How does a binder grip a surface where greasy side chains, charged groups and polar backbone lie side by side? Burying hydrocarbon is favorable, but every polar group stripped of its water needs a new partner. That is the problem posed by this site on a WGR domain-containing protein from Xanthomonas.

The target sequence, possibly one domain of the protein, is: MALHVEESGFRIEVSSAQSSDGWRSMVVAYEVGGPRAFGPLQSVPFPSREEAESGALELIREKILSRGASG

The starting binder, a nanobody, is: QVQLQESGGGLVAAGGSLRLSCAASGNTFRIGLMGWYRQAPGKERELVASINTEGYTDYADSVKGRFTISRDNAKNTVYLAMASLKPEDTAVYYCAADAISGRLITISGDNDWDYWGQGTQVTVSS

Folding the sequences together gives this model.
Amino acid sequence: MALHVEESGFRIEVSSAQSSDGWRSMVVAYEVGGPRAFGPLQSVPFPSREEAESGALELIREKILSRGASG
Amino acid sequence: QVQLQESGGGLVAAGGSLRLSCAASGNTFRIGLMGWYRQAPGKERELVASINTEGYTDYADSVKGRFTISRDNAKNTVYLAMASLKPEDTAVYYCAADAISGRLITISGDNDWDYWGQGTQVTVSS
């Protein structure tokens, strides 16, 4: 099941799947009411689905801040 | 800013090998993910391989078992060892890097990478 989060002007979609080496997340961010801003991005494996989802959110938040800060 | 410079491209016979290198220079910003894309004429640019700071790798299905990505973190340099080359591997190969931490393996969109090289031509003759 996909996770949806709205944050800082973005709509973020996270989906996770189990693979042979753990759980991986795929994350996409859209501007609210607008086009895709980032993604799809794929994470490293995590031990659980919850960790993969949290890791993906942390990474996309970092990406958003990095692009805004660098200008 | 970061600049990426590819080297090691050229002409090689089918079945041969090449080793590409990409050195990053410039700002002290930490580079978390590095990778290689390729683009053949008339085709979309595609991810070939990526590697993060902890050594996690990802490969396109078309190159698995033939290509090996590696990196030297001290030199901020990424390598692509290409073996058993086929004419279908003919393309311009681009180095890419991203400042995100090492918990990403794959970035599929061109807009998602922070830095790009100018590309190096690989031509595999039949």
């Amino acid at each position: 099941m996909a996770l949806h989060v709205e944050e800082s002007g973005f709509r973020i979609e996270v989906s996770s799947a189990q693979s042979s080496d753990g759980w991986r997340s795929m994350v996409v961010a859209y501007e609210v009411g607008g086009p895709r801003a980032f993604g799809p991005l794929q994470s490293v494996p995590f031990p659980s689905r919850e960790e993969a989802e949290s890791g993906a959110l942390e990474l996309i938040r970092e990406k958003i801040l990095s692009r805004g800060a660098s200008g | 800013q970061v600049q990426l410079q590819e080297s090691g491209g050229g002409l090689v016979a089918a079945g041969g090998s090449l080793r590409l290198s990409c050195a990053a220079s410039g700002n002290t910003f930490r580079i978390g993910l590095m990778g290689w894309y390729r683009q053949a004429p008339g085709k979309e640019r595609e991810l070939v391989a990526s590697i993060n700071t902890e050594g996690y790798t990802d490969y396109a299905d078309s190159v698995k078992g033939r290509f090996t990505i590696s990196r030297d973190n001290a030199k901020n340099t990424v390598y692509l060892a290409m073996a058993s080359l086929k004419p279908e591997d003919t393309a311009v190969y681009y180095c890419a890097a991203d400042a995100i931490s090492g918990r990403l393996i794959t970035i599929s969109g061109d807009n998602d990478w922070d830095y790009w090289g100018q590309g190096t031509q690989v031509t595999v003759s039949s």

Nothing here is measured: every structure and every verdict on binding comes from computation. Residues are numbered sequentially along each chain, not by an antibody scheme. Each trial mutates the best binder so far, the incumbent, and is judged against it. The starting design has no reliably modelled position on the target.

What happens with R103I, in the binder's long CDR3 loop?

Prediction: predicted affinity decreases, and the starting design remains the incumbent. A flexible, positive side chain gives way to a branched hydrocarbon. Neither design can be placed on the target with confidence, so contacts cannot explain the loss.

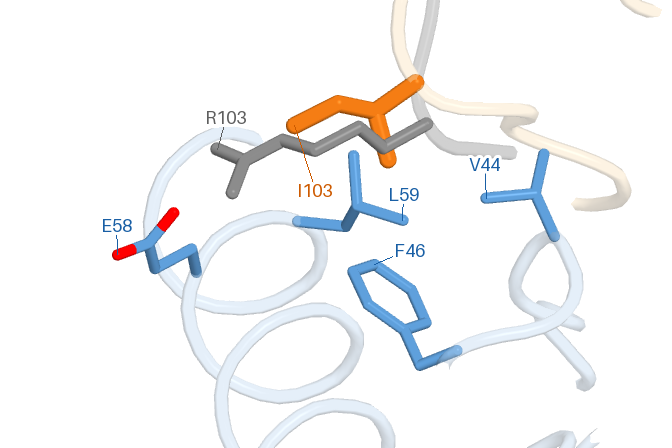
R103I is shown with target V44, F46, E58 and L59, the old side chain gray, the new one orange and the target's residues blue. The close-ups each come from a single predicted structure, whose polar contacts are dashed; the text goes by what most predictions agree on, which may be fewer bonds.

Suppose two CDR3 acids are replaced together, as D98Y and D112I?

Prediction: the pair is predicted to be damaging, and both aspartates stay. Two negative charges are traded for an aromatic ring and a hydrocarbon. There is still no dependable complex to inspect, and neither mutation can be blamed alone.

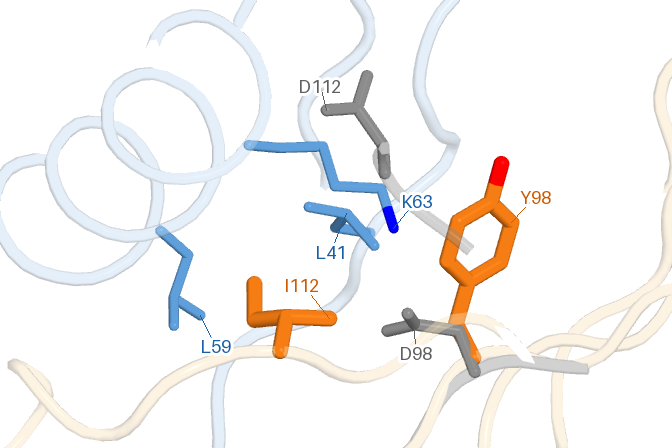
D98Y and D112I appear with target L41, L59 and K63, the old binder laid onto the new pose.

What does G109N do, also in CDR3?

Prediction: predicted affinity increases, and this variant becomes the incumbent. The binder now takes up a credible position, with N109 resting against R36 in a target loop. Asparagine offers a side chain where glycine has none and also restricts the backbone, and either effect may help CDR3 settle.

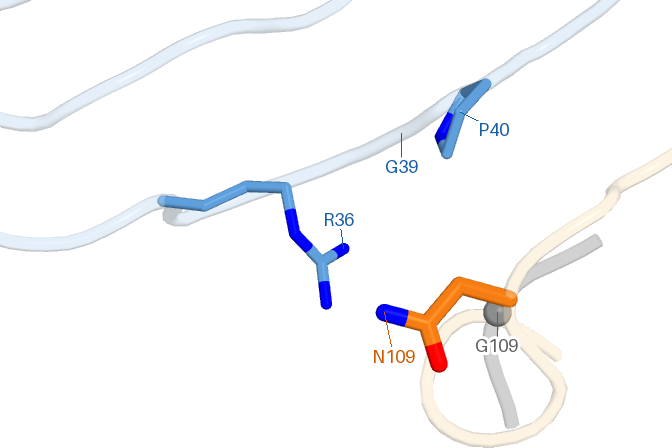
G109N is drawn with target R36, G39 and P40.

How does asparagine fare elsewhere in CDR3, as I100N?

Prediction: predicted affinity is lower, so I100 is kept. In the incumbent, this isoleucine lies against L59 and E62 on the target's helix, whereas the variant has no trustworthy placement. An amide of similar size is probably a poor substitute for hydrocarbon beside a leucine.

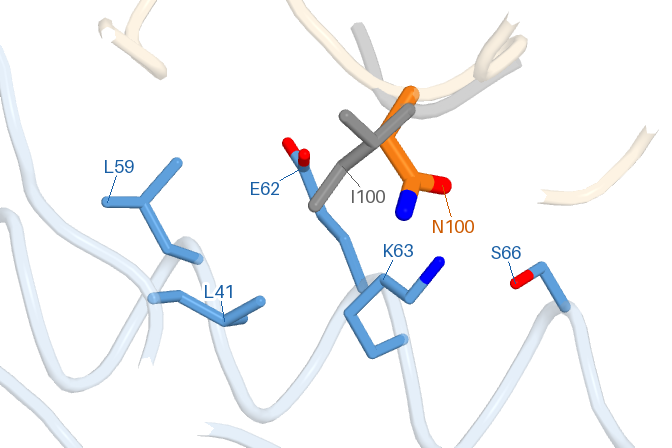
I100N is shown with target L41, L59, E62, K63 and S66.

What if CDR3 takes two small hydroxyl side chains, R103S and I105T?

Prediction: together they are predicted to be damaging, and the incumbent stands. Binder R103 touches target V44 and shares a backbone hydrogen bond with it. Binder I105 bonds likewise to target Q42 while lying along Q42, S43 and V44, much as neighboring beta strands pair. The variant loses its defined position, perhaps because shorter side chains give that pairing less cover.

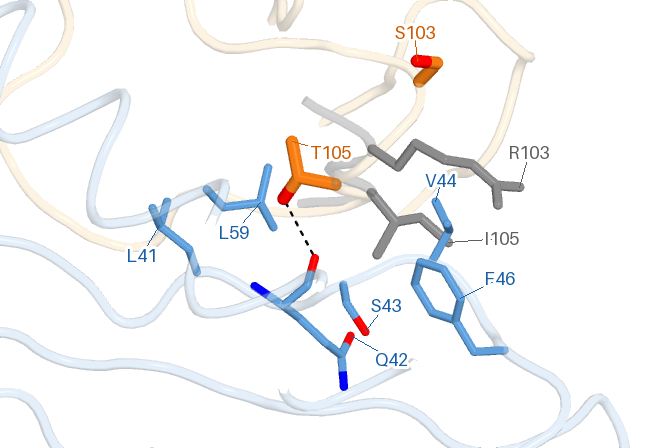
R103S and I105T appear with target L41, Q42, S43, V44, F46 and L59.

What follows from combining G102F and N109D in CDR3?

Prediction: predicted affinity decreases, and neither is adopted. Beforehand, the backbone of binder G102 hydrogen-bonds to target E62, and binder N109 touches target R36. Afterward, the complex is too uncertain to read. Aspartate might seem a natural partner for arginine, but its effect cannot be separated from that of putting a bulky ring in place of glycine.

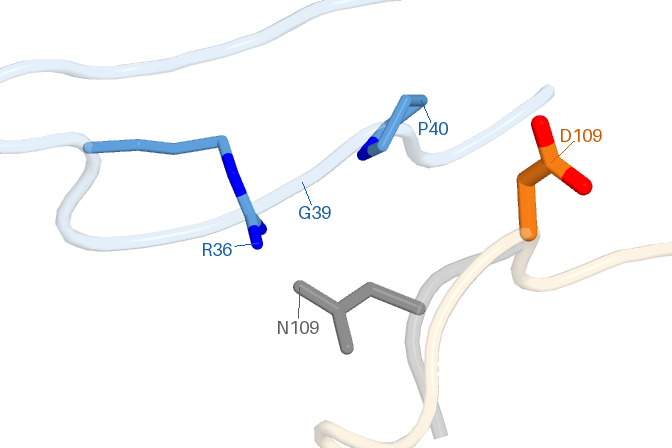
N109D is drawn with target R36, G39 and P40, the variant laid onto the earlier design's pose.

How does CDR3 respond to T106R?

Prediction: predicted affinity is higher, and R106 joins N109 in the incumbent. Threonine and arginine make the same backbone-to-backbone hydrogen bond with target Q42, while binder N109 loses its contact with target R36. The arginine shows no new partner, so the contacts leave this gain unexplained.

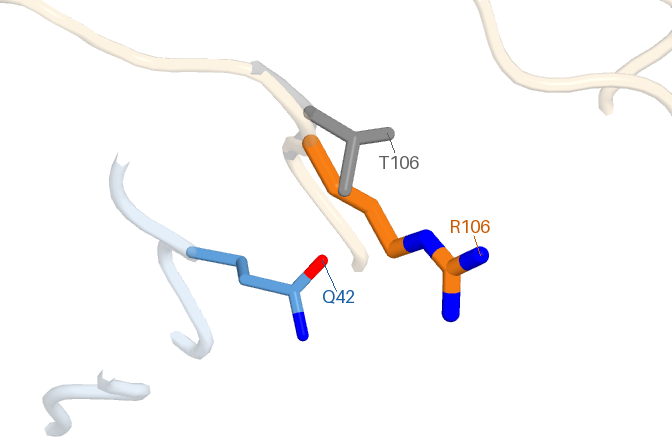
T106R is shown with target Q42.

What about mutating two loops at once, with Y56V in CDR2 and W113D in CDR3?

Prediction: predicted affinity decreases sharply, and both aromatics are retained. Binder Y56 lies against target V44 and P45, and the backbone of binder W113 hydrogen-bonds to target R67. No convincing complex emerges for the variant. Valine may be too short to replace the ring, though the lost tryptophan could matter as much.

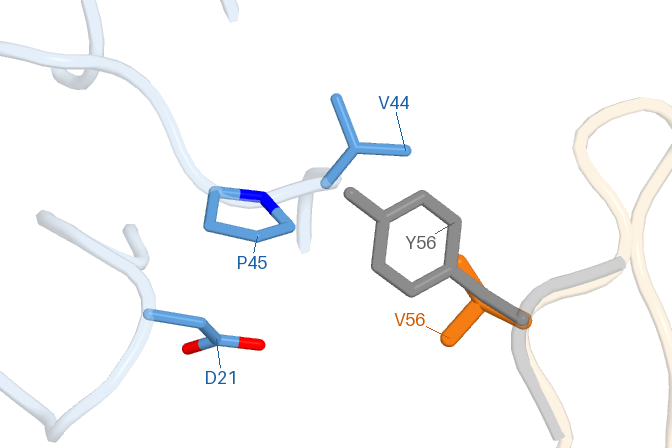
Y56V appears with target D21, V44 and P45, the variant superimposed on the earlier design's pose.

What comes of the neighboring CDR3 mutations I107L and S108R?

Prediction: they are predicted to be severely damaging and are dropped. In the incumbent, I107 presses on target L41, while S108 sits against target P40 and shares a backbone hydrogen bond with it. The variant cannot be reliably positioned. Altered branching, the bulk of arginine, or both may spoil a close fit.

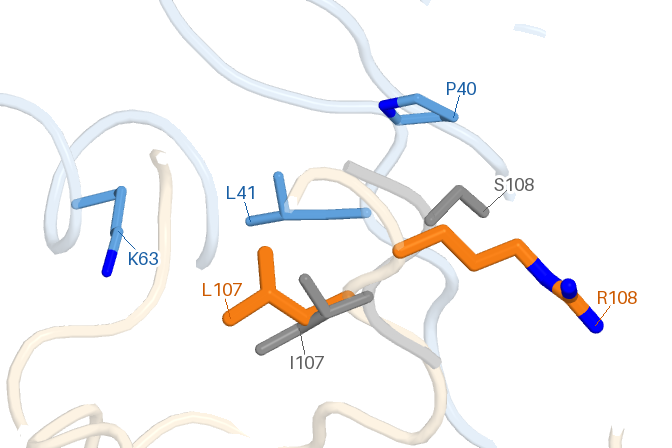
I107L and S108R are drawn with target P40, L41 and K63.

Suppose CDR3 receives I100P together with R106H?

Prediction: predicted affinity is far lower, leaving the incumbent in place. Binder I100 now rests on target E62 and K63, and binder R106 pairs its backbone with target Q42. The variant's placement is uncertain. Proline removes a backbone hydrogen-bond donor and may bend the loop, but histidine also undoes an arginine that was favored earlier, so either could be responsible.

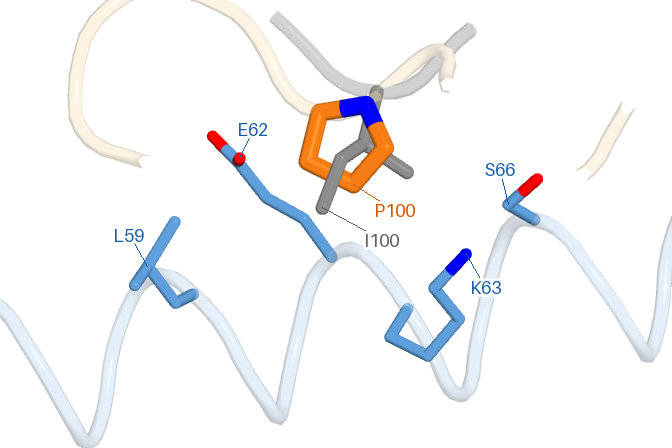
I100P is shown with target L59, E62, K63 and S66.

And I107V on its own, in CDR3?

Prediction: predicted affinity is lower, so isoleucine stays. Valine still touches L41 on the target's strand and keeps the same branching near the backbone, but it has one carbon fewer. It plausibly fills the space less completely: a contact can survive and still be worth less.

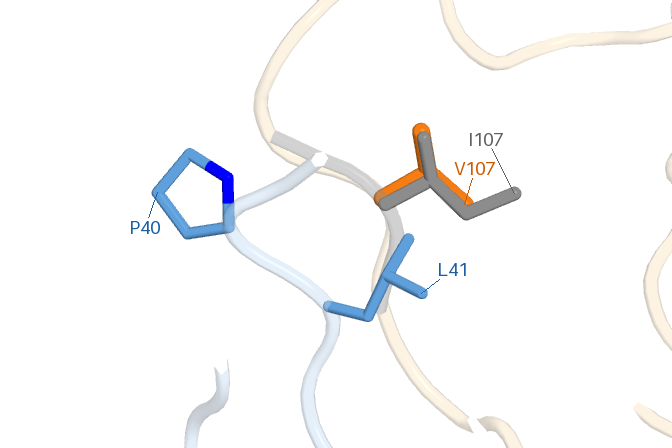
I107V appears with target P40 and L41.

What do two new CDR3 charges, A99R and N111D, bring?

Prediction: the pair is predicted to be advantageous, and both are carried forward. Binder A99 has no steady partner, and its replacement sits near target R67, a like charge. Binder D111 keeps the backbone hydrogen bond that asparagine makes to R67. The gains appear elsewhere: binder D112 forms a salt bridge with target R36, binder N109 touches R36 again, and binder R103 reaches target F46, although binder I105 leaves target S43. A resettled loop may outweigh the repulsion, but neither mutation can take the credit alone.

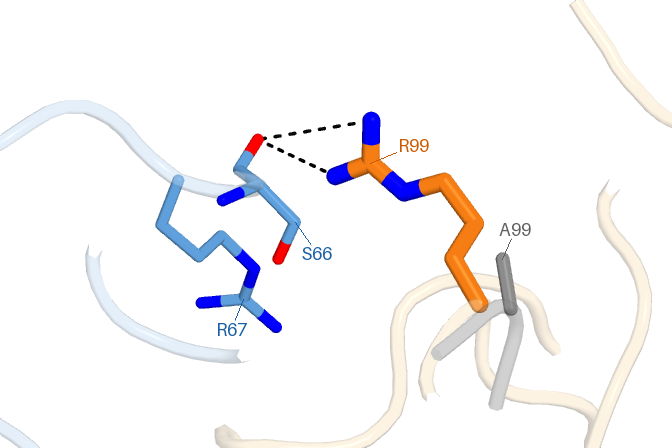
A99R is drawn with target S66 and R67.

How does G102P play out in CDR3?

Prediction: predicted affinity decreases steeply, and glycine is kept. Binder G102 only grazes target L59 and E62, and proline merely brushes target V44. Binder I105 regains target S43, and binder R99 is no longer close to target R67, so the contacts do not explain the loss. The loop may need a backbone shape that glycine allows and proline forbids.

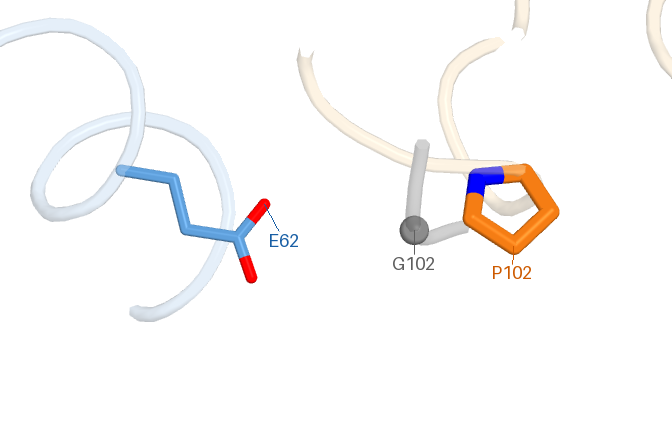
G102P is shown with target E62.

What if I105N and S108A are made together in CDR3?

Prediction: predicted affinity increases, and the incumbent takes both. Binder N105 keeps isoleucine's backbone bond to target Q42 and its contact with V44, giving up packing against Q42 while adding a hydrogen bond to target R24. Binder A108 meets target P40 just as serine does, and binder G102 recovers its backbone bond to target E62. An amide that finds a polar partner may repay the lost hydrocarbon, though the alanine could contribute too.

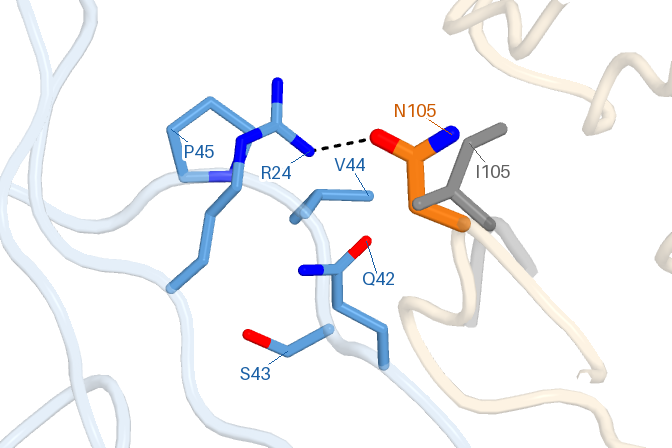
I105N appears with target R24, Q42, S43, V44 and P45.

Back in CDR2, what does Y56E do?

Prediction: it is predicted to be severely damaging, and tyrosine remains. The incumbent's ring covers target V44 and P45, whereas the variant has no dependable position. Those nonpolar side chains probably offer a carboxylate nothing in exchange for its water.

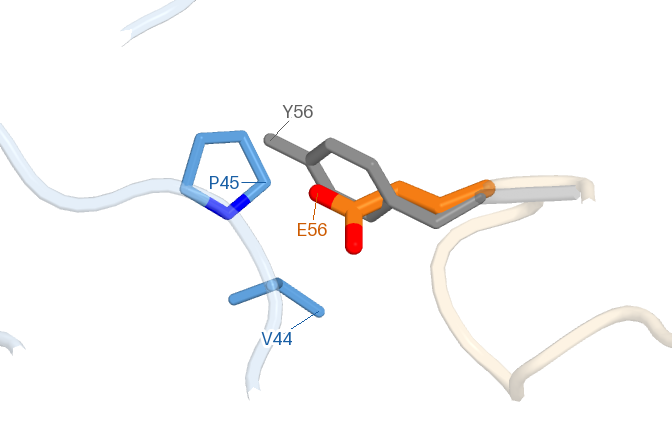
Y56E is drawn with target V44 and P45, the variant laid onto the earlier design's pose.

And the opposite charge, Y56R?

Prediction: predicted affinity is again far lower, and Y56 stays. Arginine still lies against target V44 and P45, but it brings positive charge close to target R24. Binder N105 loses its hydrogen bond to R24, and binder D111 loses its backbone bond to target R67. Repulsion may contribute, yet glutamate also fares badly, which suggests that this position prefers a large, uncharged ring.

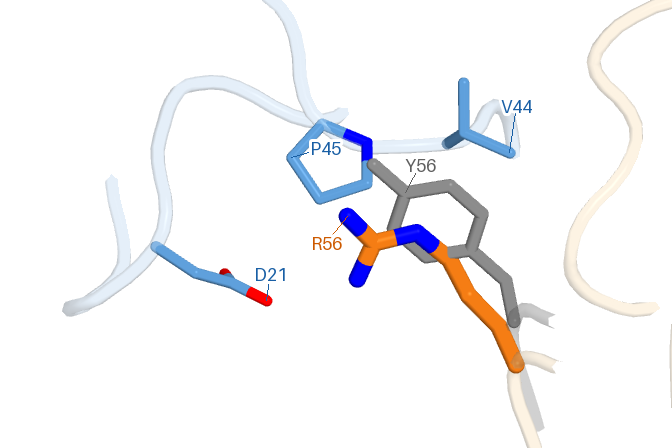
Y56R is shown with target D21, V44 and P45.

What happens when two CDR3 arginines turn hydrophobic, as R103F and R106I?

Prediction: predicted affinity decreases greatly, and both arginines are retained. Binder F103 keeps the backbone bond to target V44, but its packing shifts from V44 and F46 to F46, E58 and L59. Binder I106 keeps the backbone bond to target Q42 and now leans on it too. Meanwhile, binder G102 and D111 lose their backbone bonds to target E62 and R67, respectively. The added packing may come at the cost of the rest of the loop's fit.

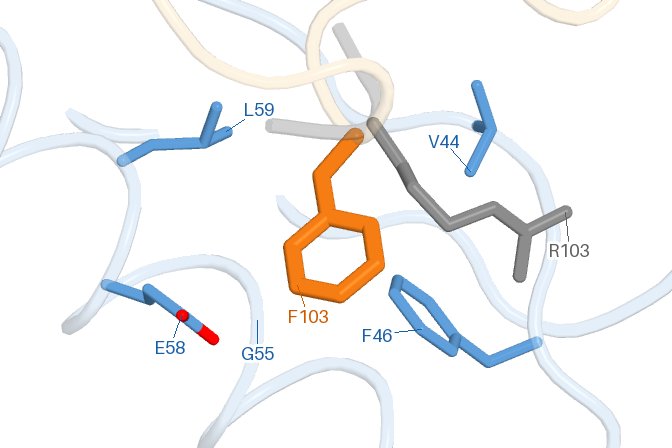
R103F appears with target V44, F46, G55, E58 and L59.

The best design overall carries A99R, I105N, T106R, S108A, G109N and N111D, all in CDR3. Its predicted affinity is far higher than that of the start, and its interface is modelled with confidence.

Its sequence is: QVQLQESGGGLVAAGGSLRLSCAASGNTFRIGLMGWYRQAPGKERELVASINTEGYTDYADSVKGRFTISRDNAKNTVYLAMASLKPEDTAVYYCAADRISGRLNRIANDDDWDYWGQGTQVTVSS

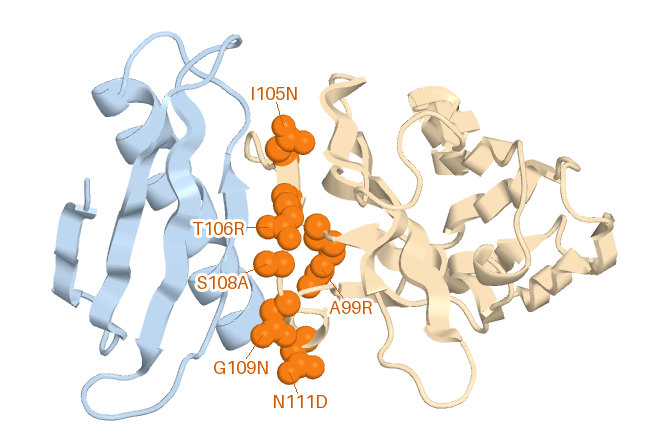
The whole final complex is shown with the target pale blue, the binder pale orange and the side chains that differ from the start as orange spheres.

So what does this target want from a binder? The predictions favor a CDR3 that pairs backbone to backbone along the target's strand: binder R103 with target V44, N105 and R106 with Q42, and A108 with P40. Along that stretch they favor arginine over threonine at 106 and, as a pair, an amide at 105 that reaches target R24 and a small side chain at 108. Nonpolar packing flanks it, with binder I100 on the target's helix, L104 on target L41 and L59, I107 on L41, and the ring of Y56 on target V44 and P45.

Charges complete the modelled interface. Binder D98 and D114 form salt bridges with target K63, D114 also with R67, and D112 with target R36, which binder N109 touches too. Binder R30, in CDR1, pairs with target E62, which also takes hydrogen bonds from binder S101 and G102.

In the binder, the predictions disfavor either charge at 56, asparagine at 100, proline in place of glycine at 102, and a shorter side chain at 107. They also argue against making 103 and 106 hydrophobic together, where extra packing comes with the loss of hydrogen bonds elsewhere.